# Minibinder edits against a Roseibium DUF1311 domain-containing protein

The target is a DUF1311 domain-containing protein from Roseibium sp.

Target sequence: MMGLVLPLLATAQENDPPKEIDCGYPLNNAERTFCADKALAEAEAAMDEAYRNLQEKLFAMDAELPDHLKGSPEALAKAQLAWRNYRDLDCKAYGFPFQGGTRGNALFRSCMIILTRQRADDLSATIEDYGN

Starting binder sequence: MDPEEQADMNMLRRHYPIQHLERIRARLEFKRGMLRKEGSPEGLAKAAEISRKLERIAVAIKELKALNENTPEAEVEAIIEEYEALAKEVQ

Predicted complex (target, then binder):
């Protein structure tokens, strides 16, 4: 007498799939912000990869040097830290007259993306300077 | 994007790419000078290649300096794409 299986109706919210954001054609400020954050994350990943590759090169070059001539990986680490601080401050300064609105936030994010992409390219070019 | 935001973005897209190309130019000019001072046939050939890269950089800087609030977005995007490709190429 206990063999009846009743369907369990869960309370369901609407089951529409999450709307995909087309970053070629963002529809509003929320989509523009999402796309800018994604682009910055991609630029950061590219920069971090270029930094790791350059560090790997510098460690290999240091291994061939006498101890008193070593230190380029540490110098690059300090330069990268200083560069991140410069980027953050420069982009903040650039957007500062427009703070508190969507324009200021957009300028800050675009500045961050542009400078981060440039740093990735500069780090990659430095590898080439060391005789690939 | 409204026209004022577009103008602000175009100025940003002009200003920082020009600074980036100026850094690349300075690096290449220094490297070319070192190669010319050395004077080997291989070094002089590389210095000539660098001179061609510097000419392309000068053109790109001129195009970026010409960007303004009246430049169509499609033209701005094409110029930025060309700049990005150039920057990666000229190592």
């Amino acid at each position: 007498m206990m063999g009846l299986v009743l369907p369990l109706l869960a309370t369901a919210q609407e089951n529409d799939p999450p709307k995909e954001i087309d970053c070629g054609y963002p529809l509003n400020n929320a989509e523009r912000t999402f796309c800018a954050d994604k682009a910055l994350a991609e630029a950061e990943a590219a920069m971090d990869e270029a930094y790791r590759n350059l560090q790997e090169k510098l460690f290999a070059m240091d291994a061939e040097l006498p101890d008193h001539l070593k230190g380029s990986p540490e110098a690059l680490a300090k330069a990268q830290l200083a560069w991140r601080n410069y980027r953050d401050l420069d982009c903040k300064a650039y957007g500062f007259p427009f703070q508190g609105g969507t324009r200021g936030n957009a300028l800050f994010r675009s500045c961050m993306i542009i400078l981060t992409r440039q740093r990735a390219d500069d780090l990659s070019a430095t590898i080439e300077d060391y005789g690939n | 994007m409204d026209p004022e935001e577009q103008a602000d973005m175009n100025m940003l897209r002009r200003h920082y790419p020009i600074q980036h190309l100026e850094r690349i130019r300075a690096r290449l000019e220094f490297k070319r000078g070192m190669l010319r001072k050395e004077g080997s046939p291989e070094g002089l050939a590389k210095a000539a290649e660098i001179s061609r890269k510097l000419e392309r950089i000068a053109v790109a800087i001129k195009e970026l300096k010409a960007l303004n609030e009246n430049t169509p977005e499609a033209e701005v995007e094409a110029i930025i794409e060309e700049y990005e490709a150039l920057a990666k190429e000229v190592q």

All structures and binding outcomes here come from computation, not from experimental measurement.

## L12V + P41E + A58E

In the starting binder, which is the current lead, L12 of helix 1 rests against target S110, C111 and I114, while P41 and A58 of helix 2 make no lasting contact. The mutant is expected to reduce affinity, and its placement is uncertain. Valine may be too short for this largely nonpolar patch, although the added glutamates could also matter.

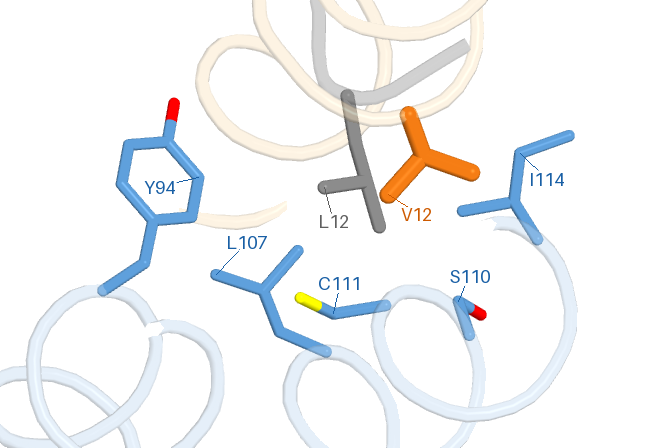
L12V near target S110, C111 and I114, with the old side chain gray, the new one orange and target residues blue. These views use one predicted model apiece and draw its polar contacts as dashes; some don't hold up in repeat predictions, and the text doesn't count them.

## Y83F + E84A + A87L

In binder helix 3, Y83 hydrogen-bonds to target Q118, while E84 and A87 graze target R117 and D121, respectively. This mutant is far less likely to bind, by the model, and has no reliable bound structure. Phenylalanine lacks the hydroxyl that bonds to Q118, but that loss cannot be separated from the other edits.

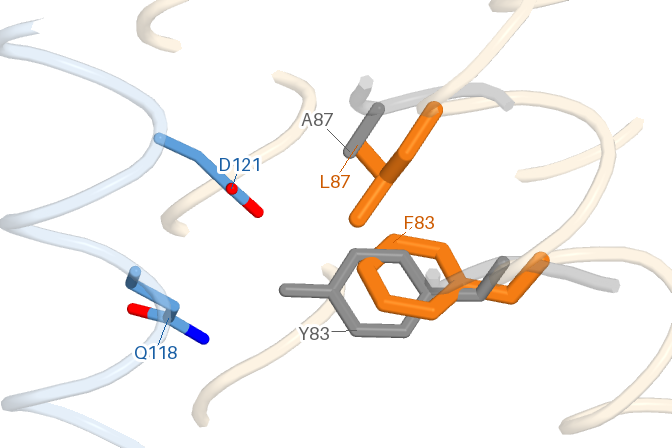
Y83F and A87L beside target Q118 and D121.

## E4A + R23L

Binder E4 forms a salt bridge with target R103, and binder R23 pairs with target D122 and hydrogen-bonds to Q118. Replacing both is expected to reduce affinity sharply. No dependable docking emerges, plausibly because nonpolar side chains cannot maintain the charge pairs at these well-separated points on helix 1.

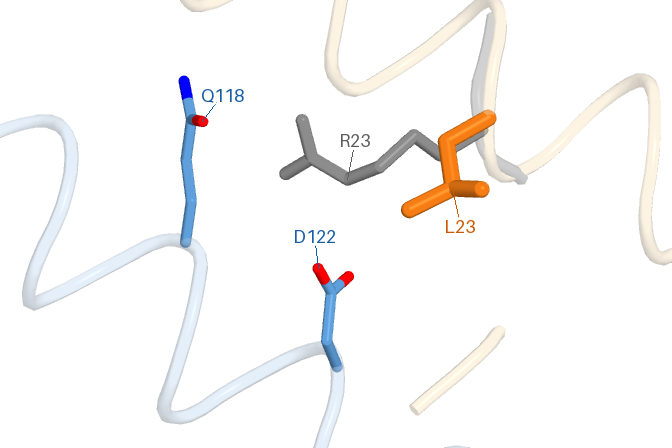
R23L near target Q118 and D122, with the mutant overlaid on the earlier design's pose.

## E4Q + E5F + Y16R

Binder E4 pairs with target R103, and E5 has no consistent partner. Binder Y16 hydrogen-bonds to target D90, lies against C111 and L115, and makes a backbone hydrogen bond with Q118. The expected result is a large reduction in affinity. The mutant's position is unresolved, but losing both a negative charge and a well-seated aromatic ring could explain the drop.

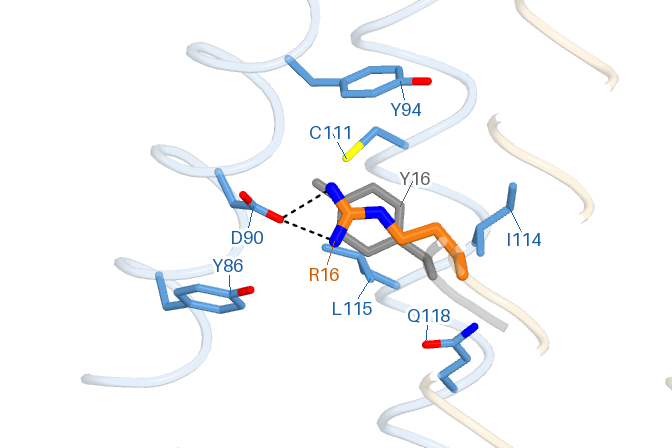
Y16R among target D90, C111, L115 and Q118.

## E5D + K37L + Q91R

Binder E5 and K37 have no stable contacts, and the C-terminal Q91 only brushes target A125 and E128. Together, the edits are expected to enhance affinity greatly, and the mutant becomes the current lead.

Binder D5 forms a salt bridge with target R103, while R91 forms one with target D121 and leans on A125. L37 stays off the interface. Better charge matching at both termini is a likely reason, though no edit is tested alone.

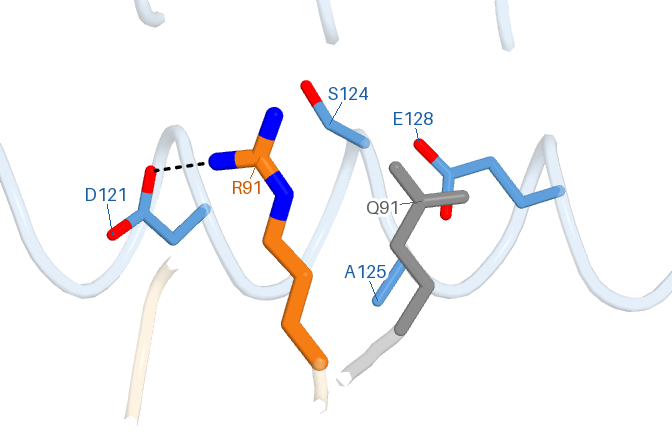
Q91R beside target D121, A125 and E128.

## P17L

Binder P17, within helix 1, makes only glancing contact with target Q118. The leucine mutant is more likely to bind, by the model, and is carried forward.

L17 remains marginal to the interface, but contacts shift nearer the N-terminus. Binder D8 gains target F98 and R103, and M9 gains L107, while binder D2 loses R103, and P3 and E4 lose F98. Proline disrupts helical hydrogen bonding, so its removal may let the helix sit better.

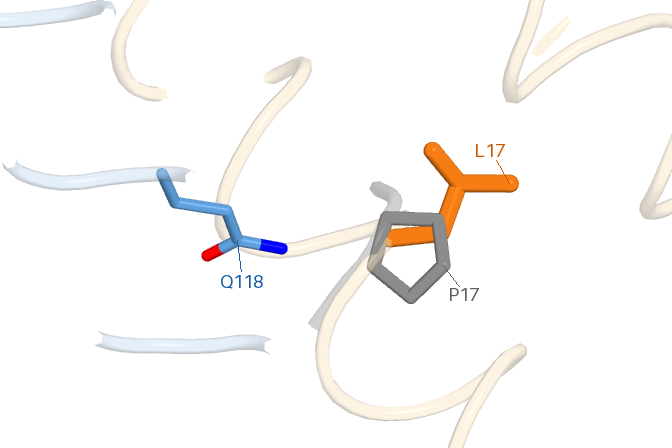
P17L next to target Q118.

## V76A

Binder V76, in helix 3, does not consistently reach the target. Trimming it leaves expected affinity essentially unchanged, so the current lead stays. Alanine is equally uninvolved, and extra contact between binder E4 and target R103 brings no evident benefit.

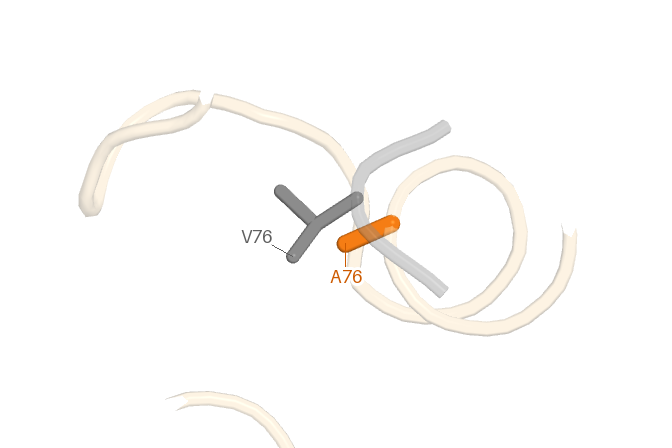
V76A, with no target residue close enough to be drawn.

## M9L + R27I

Binder M9 lies against target L107 and S110, while binder R27 contacts target A125 and forms a salt bridge with D129. The pair of edits is expected to reduce affinity.

L9 scarcely reaches its partners, I27 disengages, and binder E4 and D5 lose their bridges to target R103. Shorter side chains probably loosen both ends of the helix's footprint, despite new bridges from binder K88 and R91 to target D121 and D122.

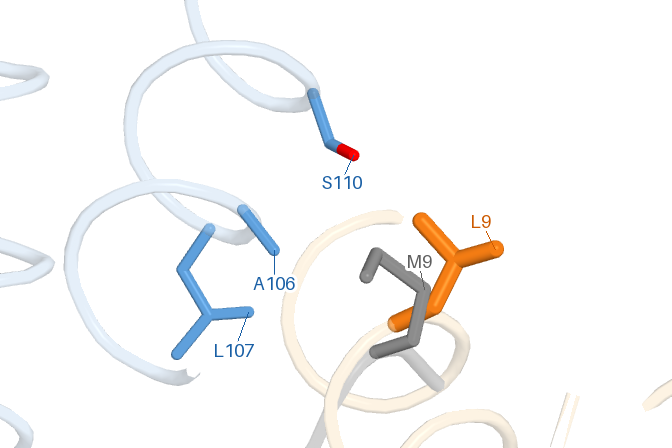
M9L near target A106, L107 and S110.

## L17D + R27K

Binder L17 skims target Q118, and binder R27 engages target A125 and D129. By the model, this mutant is much less likely to bind.

D17 gains a hydrogen bond to target Q118, and K27 keeps the D129 bridge without the A125 contact. Binder D5, D8 and M9 each lose an interaction. Aspartate may disfavor the helix, or lysine may fit less well than arginine.

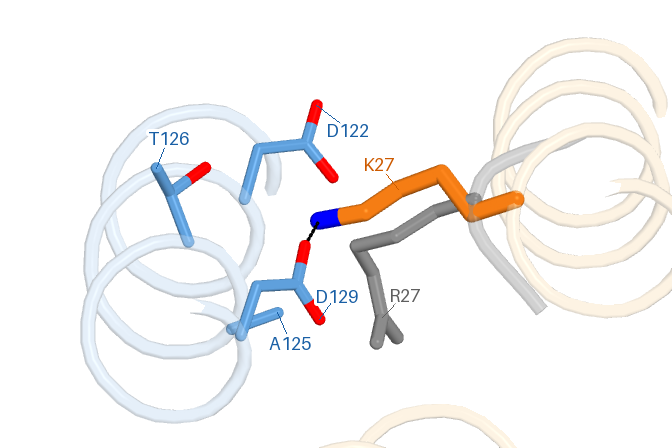
R27K beside target A125 and D129.

## R27Y

Here only binder R27 changes, the residue that lies along target A125 and pairs with D129. A steep reduction in affinity is expected.

Tyrosine touches and hydrogen-bonds to target D129, but loses the salt bridge and the A125 contact. Taken with the isoleucine and lysine mutants, this suggests that the site prefers arginine's combination of reach and positive charge.

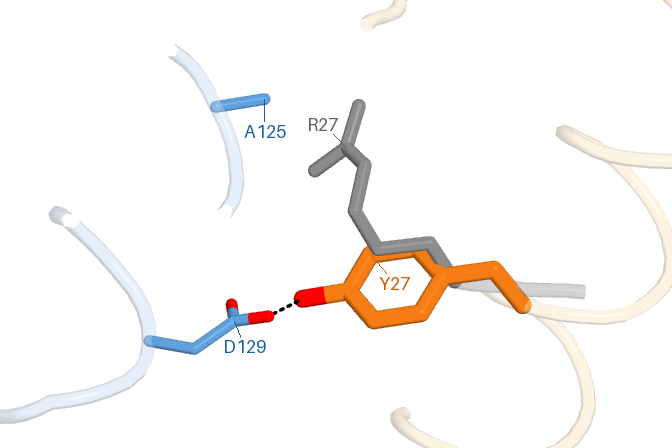
R27Y beside target A125 and D129.

## M11Y + H15M

Both binder residues meet target Y94, M11 through a backbone hydrogen bond and H15 through packing. The mutant is less likely to bind, by the model.

M15 still meets Y94, but Y11 has no lasting contact. Binder L12 loses its backbone bond to Y94 and its contact with target L107, and binder D8 loses target F98. The bulky tyrosine may shift the helix, although H15M could contribute.

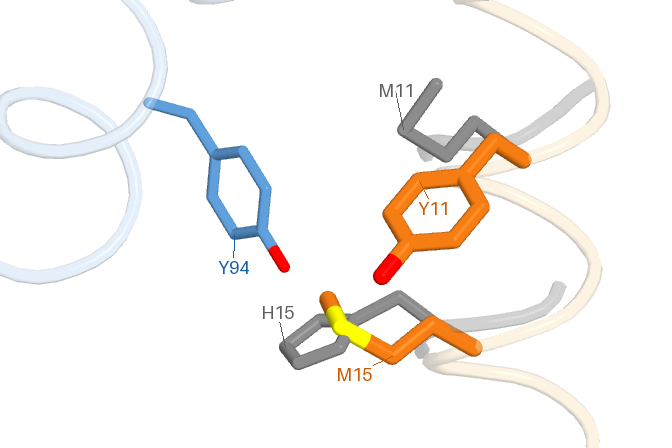
H15M and M11Y around target Y94.

## D5E + M11A

Binder D5 forms a salt bridge with target R103, and binder M11 has its backbone bond to target Y94. This combination is expected to enhance affinity and becomes the current lead.

The restored E5 rests on R103 without a salt bridge, A11 only grazes Y94, and binder M9 gains target A106. These contacts do not readily explain the improvement, though a small, helix-favoring alanine may ease the fit.

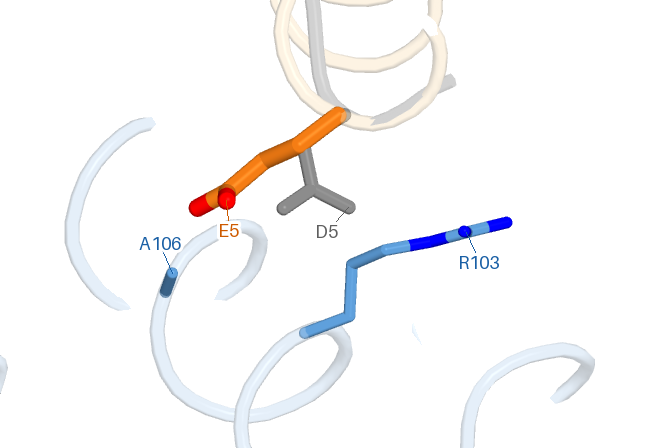
D5E near target R103 and A106.

## M9W + Y16D + H20F

Binder M9 covers target A106 and L107. Binder Y16 sits among target D90, Y94, C111, L115 and Q118, while binder H20 touches target Q118 and hydrogen-bonds to D122. The model rates this mutant far less likely to bind and cannot place it reliably.

Aspartate would bring a like charge toward target D90, phenylalanine cannot bond to D122, and tryptophan may crowd the surface. Any of these could be responsible.

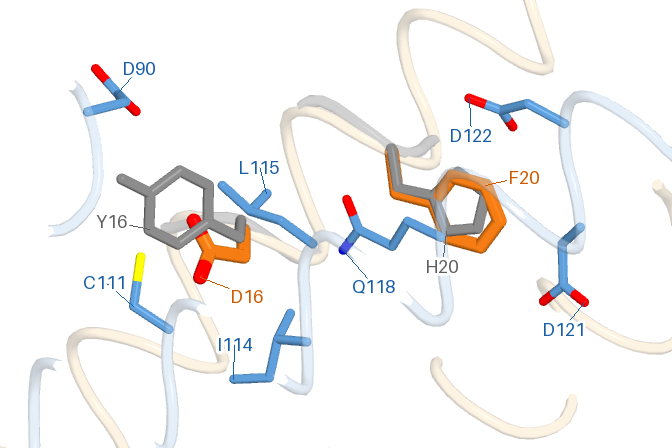
Y16D and H20F near target D90, C111, L115, Q118 and D122, with the mutant superimposed on the earlier design's pose.

## L12I + Y16A

Binder L12 nestles among target Y94, L107, S110, C111 and I114, with a backbone bond to Y94. One turn along, Y16 occupies its site between target D90 and L115. Changing both is expected to reduce affinity substantially.

I12 loses S110, I114 and the backbone bond, while A16 keeps only the backbone bond to target Q118. The nonpolar center of the interface is probably left underfilled.

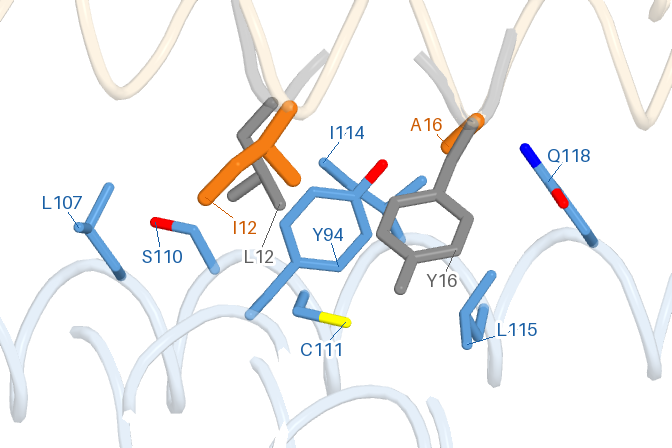
L12I and Y16A facing target Y94, L107, C111, I114 and Q118.

## D8E + L12Y + R91Q

Binder D8 touches target F98 and L107 and pairs with R103, and binder L12 fills the patch around target C111. Binder R91 rests on target D121 and now pairs with E128. Binding is much less likely for this mutant, by the model.

E8 keeps its bridge but leaves L107. Y12 hydrogen-bonds to the backbone of target Y94 and G95 but gives up S110 and I114, and Q91 loses the E128 bridge. The new hydrogen bonds apparently cannot offset the lost packing and charge.

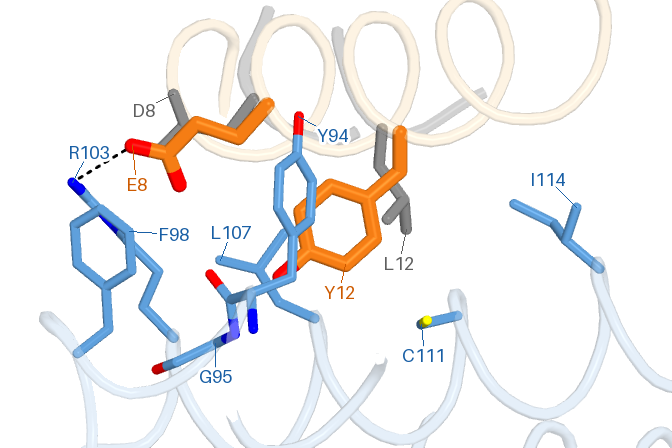
L12Y and D8E near target Y94, G95, F98, R103 and L107.

## Y16H

Binder Y16 hydrogen-bonds to target D90 while lying against Y94, C111 and L115. This edit alone is expected to reduce affinity markedly.

Histidine touches target I114 and L115 and retains the backbone bond to Q118, but loses D90, Y94 and C111. The site seems to need tyrosine's long ring and terminal hydroxyl, consistent with the arginine, aspartate and alanine mutants.

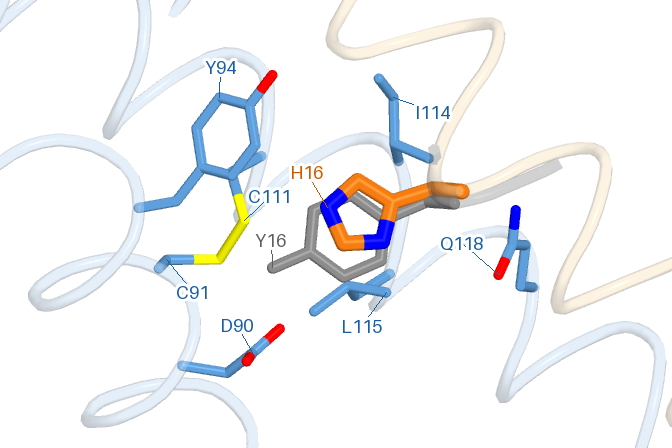
Y16H among target D90, Y94, C111, I114 and L115.

## A11G

Binder A11 is only lightly in contact with target Y94. The glycine mutant is about as likely to bind, by the model, and is not adopted. G11 makes a backbone hydrogen bond to Y94, suggesting that the methyl group is dispensable or that the bond offsets glycine's flexibility.

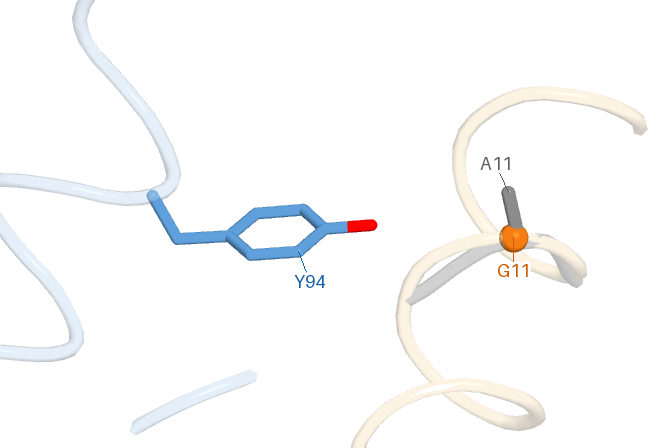
A11G next to target Y94.

## E4L + H15L + R23A

Binder E4 pairs with target R103, H15 lies against target Y94, and R23 bonds to target Q118 and D122. A large reduction in affinity is expected from these edits.

L15 preserves the Y94 contact, but L4 and A23 disengage. Binder D8 also loses target F98, and M9 loses A106 and L107. As with E4A + R23L, the missing salt bridges are the likeliest cause.

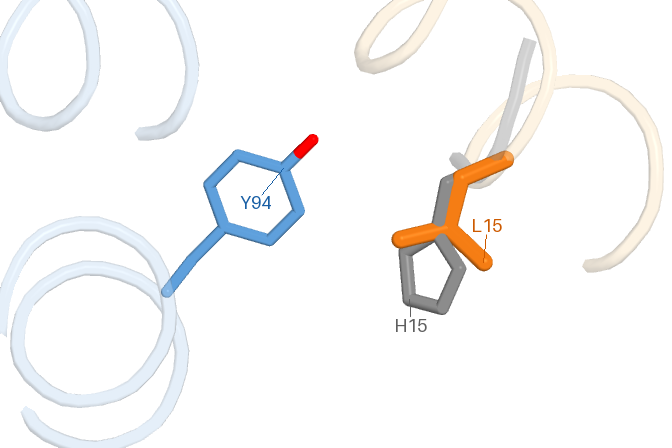
H15L against target Y94.

## The best design and what the target favors

The best design is the D5E + M11A mutant, which differs from the start by M11A + P17L + K37L + Q91R. It is far more likely to bind than the starting design, by the model, and its interface is predicted with confidence.

Final binder sequence: MDPEEQADMNALRRHYLIQHLERIRARLEFKRGMLRLEGSPEGLAKAAEISRKLERIAVAIKELKALNENTPEAEVEAIIEEYEALAKEVR

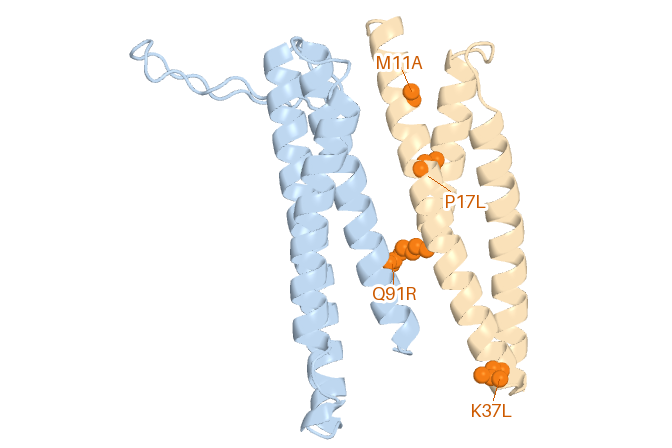
The final complex, with the target pale blue, the binder pale orange and side chains that differ from the start as orange spheres.

The predictions favor a binder whose helix 1 presents a nonpolar center flanked by complementary charges. At the center, they favor tyrosine at binder position 16, reaching target D90 across C111 and L115, and leucine at 12, between target Y94 and I114. Binder M9 and H15 extend this packing.

Toward the N-terminus, acidic binder residues at 4 and 8 suit target R103. At the other end, the target's acidic face favors binder H20 and R23 near D122, R27 and K31 near D129, and R91 near E128. Single edits support Y16, R27 and leucine over proline at 17, while the other preferences rest on combined edits or modelled contacts.

The predictions also favor a small residue at binder position 11. They argue against replacing Y16 or R27, reshaping L12, or exchanging the flanking salt bridges for nonpolar side chains, and suggest that a new hydrogen bond seldom repays lost packing or charge pairing.